Fitting a nanobody to a DUF1684 protein

How do you grip a surface where oily side chains lie right beside charged ones? That is the problem posed by this site on a DUF1684 domain-containing protein from Flavobacteriaceae, which mixes aromatic rings and leucines with acidic and basic groups. Every structure and binding effect described here comes from a prediction model, with nothing measured in the lab.

The target sequence is: MKHFFAFLFCFPLVSFAQNNLETTQKYQTELITFYNNSETTPLDEEEQKSFKGITFFDLDEKYIVEAELELLKNQKPFLMPSTGKIQQEYKKYGILHFQIDGQKLQLVVYQNIALSKRKGLEKHLFLPFYDLTSGETTYGGGRYLDVQIPESNKMIIDFNQAYNPYCAYSARYSCPITPEENFLDIEIKAGVTYPKDEI

The starting nanobody is: QVQLVETGGGLVQPGGSLRLSCAASGFTFSKHTMGWARQVPGKGLEWVSYIYKDGSAYYQDSVKGRFTISRDNAKSTVYLQMNSLKPEDTAVYYCATENRFPISSYGMSSWGQGTQVTVSS

Predicted starting complex, target first:
Amino acid sequence: MKHFFAFLFCFPLVSFAQNNLETTQKYQTELITFYNNSETTPLDEEEQKSFKGITFFDLDEKYIVEAELELLKNQKPFLMPSTGKIQQEYKKYGILHFQIDGQKLQLVVYQNIALSKRKGLEKHLFLPFYDLTSGETTYGGGRYLDVQIPESNKMIIDFNQAYNPYCAYSARYSCPITPEENFLDIEIKAGVTYPKDEI
Amino acid sequence: QVQLVETGGGLVQPGGSLRLSCAASGFTFSKHTMGWARQVPGKGLEWVSYIYKDGSAYYQDSVKGRFTISRDNAKSTVYLQMNSLKPEDTAVYYCATENRFPISSYGMSSWGQGTQVTVSS
């Protein structure tokens, strides 16, 4: 199995970084295509006129990290604040502990209750975050990541796959507002960018 | 661009029936899963039913046997037949197309204005 050979023997960094680089490049290309394809784009005709395309920071392996998942028990569903009329219930699933440049960081990861009841999405987790780039080189409302419940207590976070809420480009959507607890006190120079002076 | 337009809501007495329609455009309808979700004021969005491209359907437990989802690929339209309506079915009903990329945006996208269903005596 290709997966078996590549992953098992390169634990420290090399196999991890190479495998995720190819996945990340494919993901970023898919996101660009998603926004540019008239059949899939979340933008209407007027929004497309001002849309400047999806751009990313240069891919940086530093922002592909292994996190340790601390499960949270006895969490109750809550209505996550939203920019619009539609609100969804989430629960805090766990706390992800990781490091970047030796700095210890954490993010709460959430499970969307309605989505978890959909076939094929039972393991999906929502990972919103802010960082020191927010409102400068990235969207001021923060960015999102999609992750999955791991088979172990370890999870890969690839910040190069960070994307904007649709609300960065359109007022027509109801987007979850990133919780204040999910602020990273560093610059995450990876993933999608957002022009400060251009829309 | 994806557009979804819900119609057919209204006021109905308990035990009554309504049929919701959702006209879809801007994508290849026959290749997508379609669904209905609803939101009660003060509560979160919940899935009601969805229909896969092969015609198989899923229903949440509270509506099984009372609601039927169907699709007409020639008209790019999905329907929700709601029978034996109860006051707890009162909600704004939204049509959706399944979009799993990026997954968290699924809950943010492809919703119209919705159609109000009110079940009261």

Residues are numbered sequentially along each chain, without an antibody scheme. Each round makes a substitution in the template, the best nanobody so far.

Arg100, in the binder's CDR3 loop, sits near another positive charge, the target's Arg118. Does Arg100Gly at least match the template? Yes, predicted binding is about equal, so the template stays. Glycine has no stable contact, though the binder's Val2, Tyr52 and Asn99 now reach the target's Arg172, Arg118 and Pro42, respectively. Added flexibility may offset any relief from repulsion.

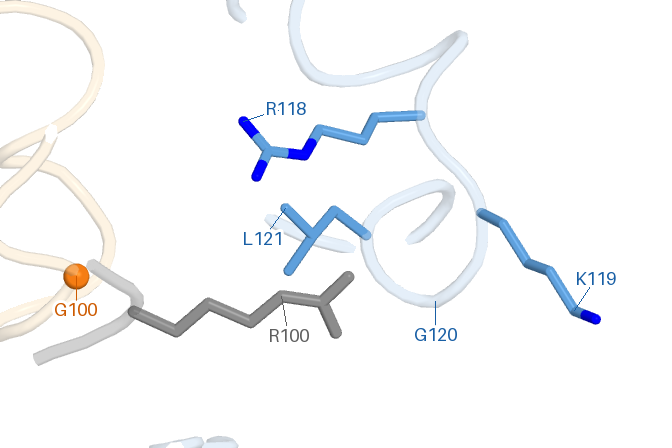
Arg100Gly, with the old side chain in gray, the new residue in orange and the target's Arg118 to Leu121 in blue. Dashes in these pictures mark polar contacts in a single prediction; the description keeps to bonds found in a majority of the models.

Is Arg100Lys, which keeps the charge near the target's Arg118, a good or bad idea? Neither, really: computed binding holds steady, and the template is kept. Lysine finds no lasting partner, while the binder's Asn99 meets the target's Tyr166. The arginine seems dispensable.

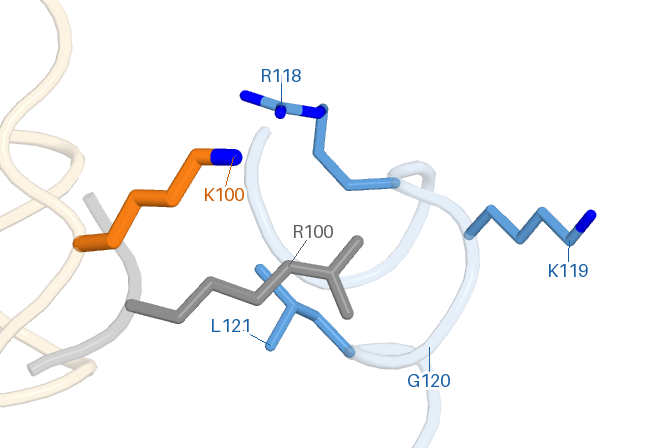
Arg100Lys beside the target's Arg118, Lys119 and Leu121.

Ser104 in CDR3 hydrogen-bonds to the target's His124 and Asp146 and rests against Phe126. Does Ser104Asn raise binding, lower it or leave it alone? The prediction is essentially unchanged, so serine stays. Asparagine keeps a backbone bond to Asp146, but its side chain bonds to the target's Tyr90 and Asn112 instead, plausibly an even trade.

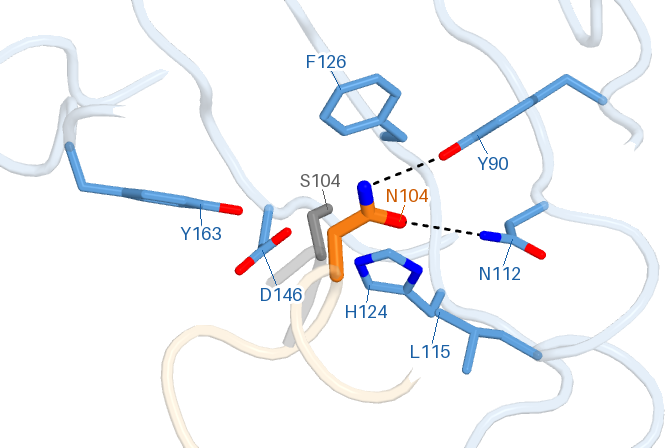
Ser104Asn among the target's Tyr90, Asn112, His124, Phe126 and Asp146.

Met108 in CDR3 lies against the target's Tyr144, Pro165, Cys175 and Pro176. Can Met108Gly clear the template's bar? Yes, it surpasses it in predicted binding and is carried forward. Glycine makes no persistent contact, so the contacts do not explain the gain. Perhaps the loop settles more easily without the bulk.

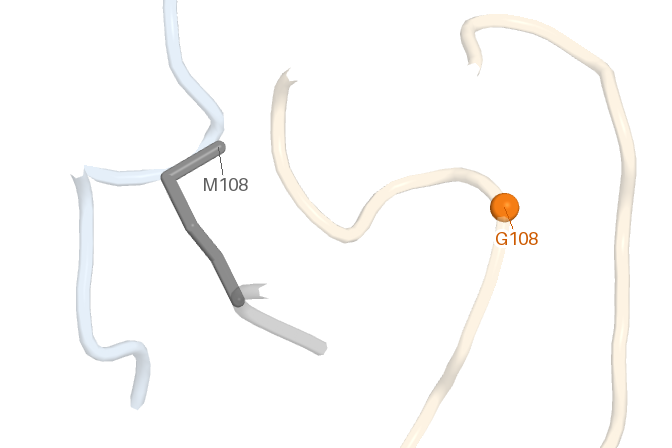
Met108Gly, with the old binder laid onto the new pose.

Thr33 in CDR1 only grazes the target's Arg118. Is Thr33Ala a good move? No, modelled binding drops, and threonine stays. Alanine loses even that light touch. So small a contact is a thin explanation, and threonine may also support the loop's shape.

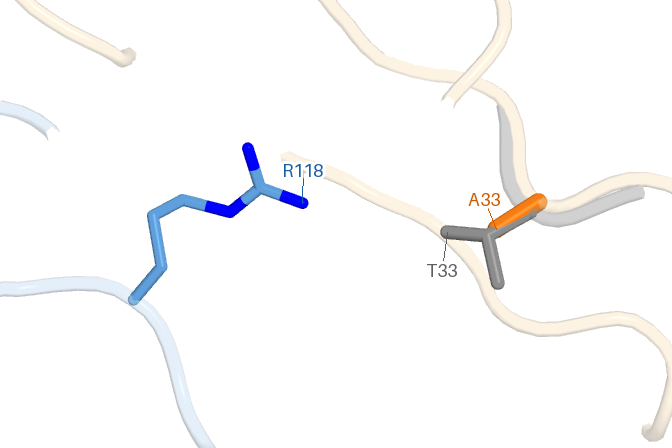
Thr33Ala near the target's Arg118.

What does Ser104Thr do to binding, adding a methyl group where serine bonds to the target's His124 and Asp146? Predicted binding decreases, and the substitution is dropped. Threonine keeps serine's contacts, and the binder's Tyr58 even gains one with the target's Lys119. That leaves the loss unexplained, though branching close to the backbone could strain the loop.

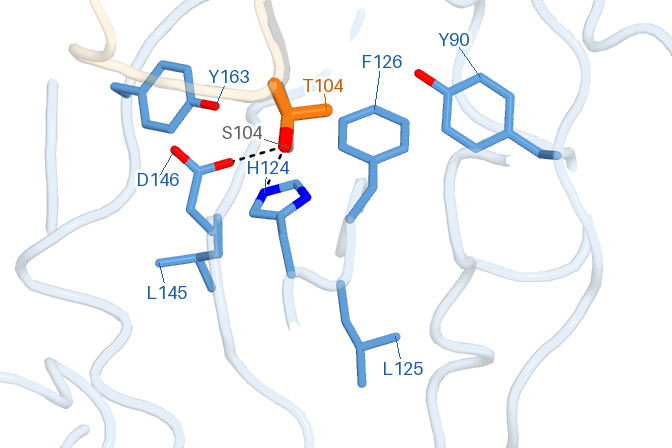
Ser104Thr with the target's His124, Phe126 and Asp146.

Phe101 in CDR3 nestles against Tyr27, Glu30, Leu31 and Phe34 on a target helix. Is Phe101Lys at least as good as the template? No, its computed binding falls short. Lysine forms a salt bridge with Glu30 and a backbone hydrogen bond to the target's Tyr166, but these apparently cannot repay the ring's lost packing.

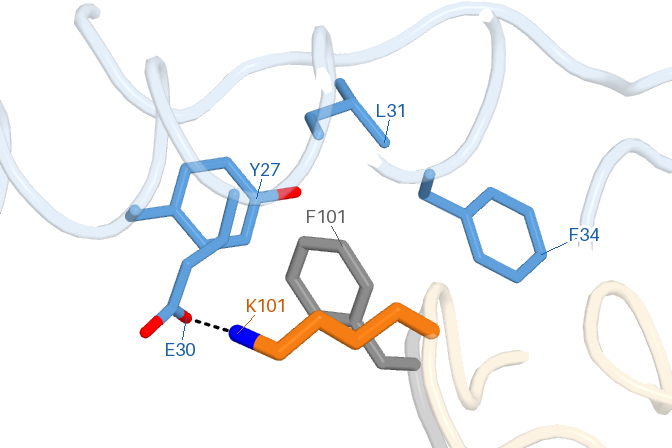
Phe101Lys against the target's Tyr27, Glu30, Leu31 and Phe34.

Asn99 in CDR3 leans on the target's Phe34. Does Asn99Arg help or hurt? Neither: expected affinity stays about level, and asparagine remains. Arginine keeps the Phe34 contact and bonds to the backbone of the target's Thr40, a gain perhaps cancelled by the cost of pinning down a long side chain.

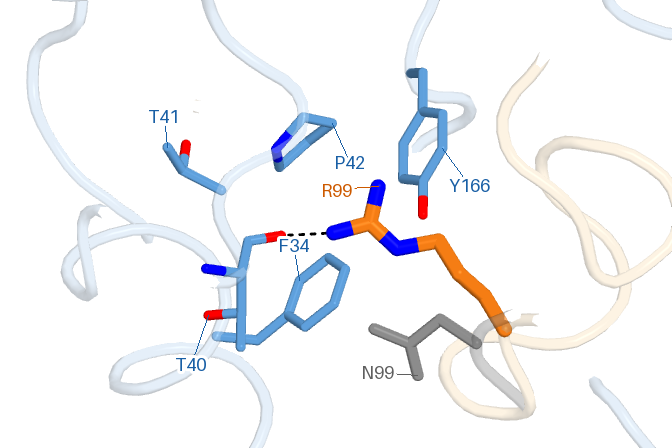
Asn99Arg near the target's Phe34, Thr40 and Tyr166.

Which way does binding move when Phe101Arg replaces the ring on the target helix with a flat, charged group? It is predicted to decrease. Arginine bonds through its backbone to the target's Tyr166, but of the old helix contacts it keeps only Phe34. This largely oily patch probably suits a charge poorly.

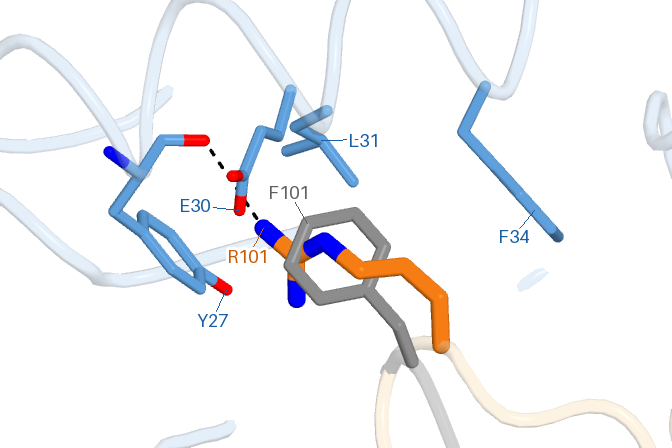
Phe101Arg beside the target's Tyr27, Glu30, Leu31 and Phe34.

Phe101Ile offers the same helix a smaller side chain that is still hydrophobic. Does it measure up to the template? No, modelled binding is weaker, so phenylalanine stays. Isoleucine reaches only the target's Tyr27. The binder's Pro102 also loses the target's Leu31, and its Ile103 loses a backbone bond to the target's Asp146. With lysine and arginine also falling short, the ring's broad shape seems to matter as well as its oiliness.

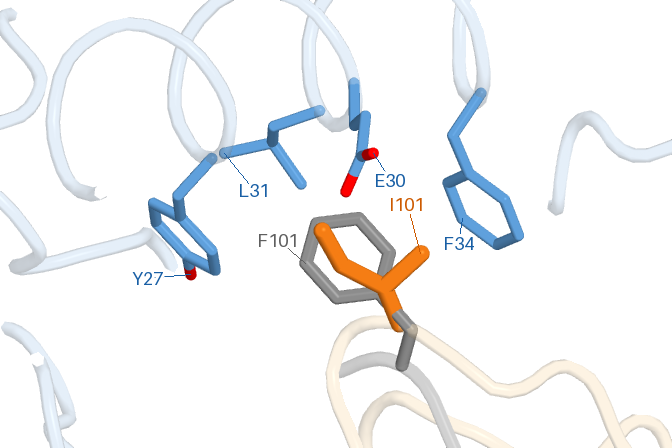
Phe101Ile with the target's Tyr27, Glu30, Leu31 and Phe34.

Ile103 in CDR3 presses against the target's Leu121 and His124, with its backbone bonded to Asp146. Is Ile103Lys a good idea or a bad one? A bad one: predicted binding drops sharply. Lysine keeps Leu121 and the backbone bond but loses His124. A flexible, charged chain is probably a poor replacement for compact hydrophobic packing, and isoleucine stays.

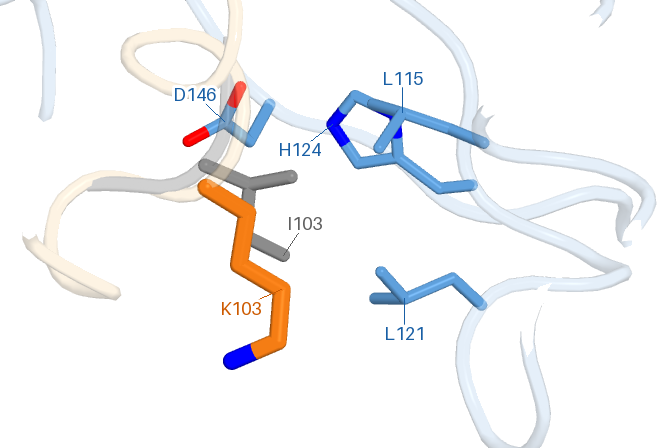
Ile103Lys among the target's Leu115, Leu121, His124 and Asp146.

His32 in CDR1 has no consistent contact with the target. Is binding increased, decreased or unchanged by His32Tyr? Increased, by the prediction, and this becomes the template. Tyrosine just brushes the target's Glu39 and Thr40. Its longer reach may fill out the edge of the interface, though such faint contacts hardly settle the cause.

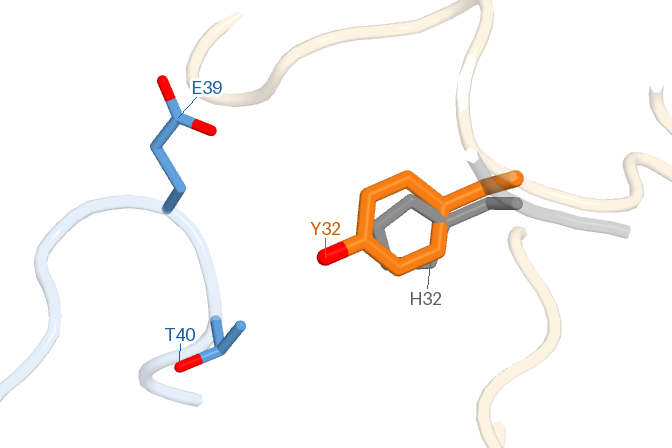
His32Tyr near the target's Glu39 and Thr40.

Ser104Arg puts a positive charge where serine bonds to the target's His124 and acidic Asp146. Does it clear the bar? No, computed binding falls far short. Arginine only skims those residues, and the binder's neighboring Ile103 loses its hold on both. Since asparagine is tolerated here and threonine is not, the site seems particular about shape, and arginine is probably much too large.

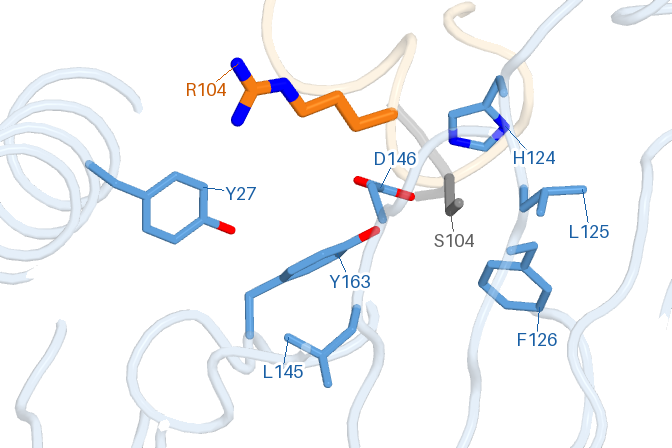
Ser104Arg among the target's His124, Phe126, Asp146 and Tyr163.

In the current template, the binder's Arg100 still lies near the target's Arg118, but also touches Leu121 and bonds to the backbone of Lys119. Is Arg100Ala worth making? Yes, predicted affinity rises, and it is carried forward. Alanine lightly touches the target's Phe34 and Tyr166, while the binder's Asn99 gains a bond to the target's Glu39 backbone and contact with Thr40. Alanine may help by shedding the charge that lysine keeps without glycine's floppiness, although those variants use an earlier template.

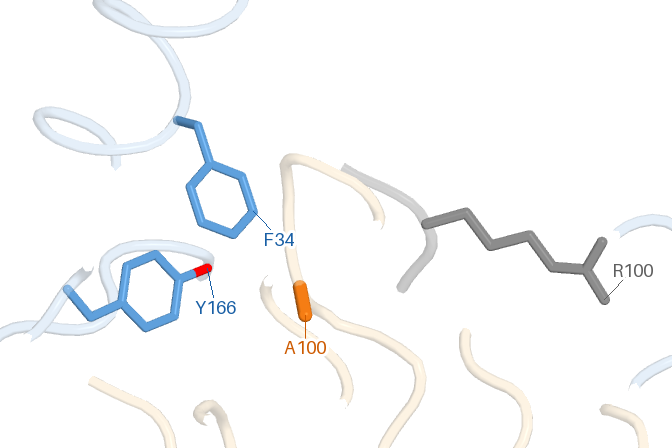
Arg100Ala near the target's Phe34 and Tyr166, with the old binder laid onto the new pose.

Ser109 in CDR3 tucks against the target's Tyr166 and Tyr173. What is the effect of Ser109Ile? Modelled binding decreases greatly, and serine stays. Isoleucine loses both tyrosines and merely grazes the target's Ile86. The binder's Asn99 gives up its new contacts, and its framework Gln39 loses a bond to the target's Lys85 backbone. Such scattered losses suggest that the extra bulk shifts the whole nanobody.

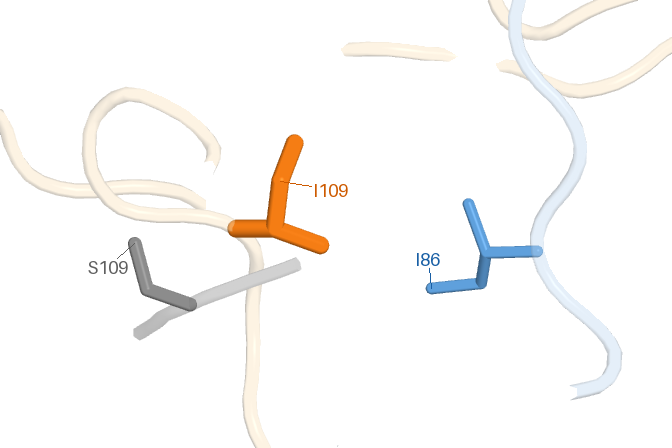
Ser109Ile near the target's Ile86, with the old binder laid onto the new pose.

The best design combines Met108Gly, His32Tyr and Arg100Ala. It is predicted to bind far better than the start, with a confidently modelled interface.

Its sequence is: QVQLVETGGGLVQPGGSLRLSCAASGFTFSKYTMGWARQVPGKGLEWVSYIYKDGSAYYQDSVKGRFTISRDNAKSTVYLQMNSLKPEDTAVYYCATENAFPISSYGGSSWGQGTQVTVSS

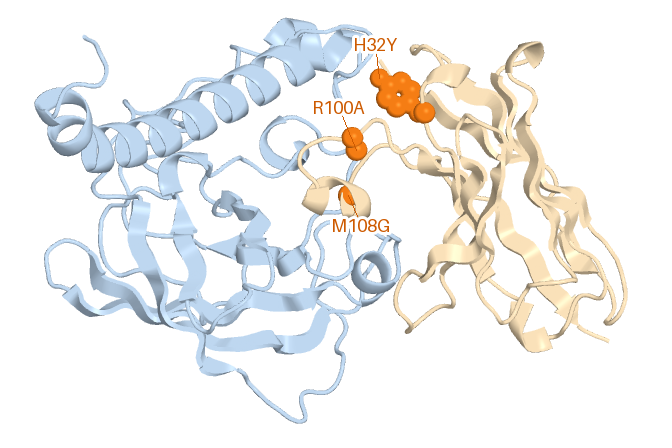
The final complex, with the target in pale blue, the binder in pale orange and the changed side chains as orange spheres.

What does this target want? The predictions favor an interface centered on the binder's CDR3: an aromatic Phe101 on the target helix, a hydrophobic Ile103 against the target's Leu121 and His124, a small hydrogen-bonding Ser104 at its Asp146, and a compact Ser109 beside its Tyr166 and Tyr173. Around these, the binder's Glu98 pairs with the target's Arg118, and framework Leu45, Tyr94 and Trp111 gather around the target's Ile86, though no round tests those positions.

The predictions also favor alanine at binder position 100, glycine at 108 and tyrosine at 32, while keeping Thr33. They argue against positive charge at 101, 103 or 104, against losing the ring at 101, and against the branched replacements tried at 104 and 109. An added hydrogen bond or salt bridge is no promise of better predicted binding, especially when it costs close packing.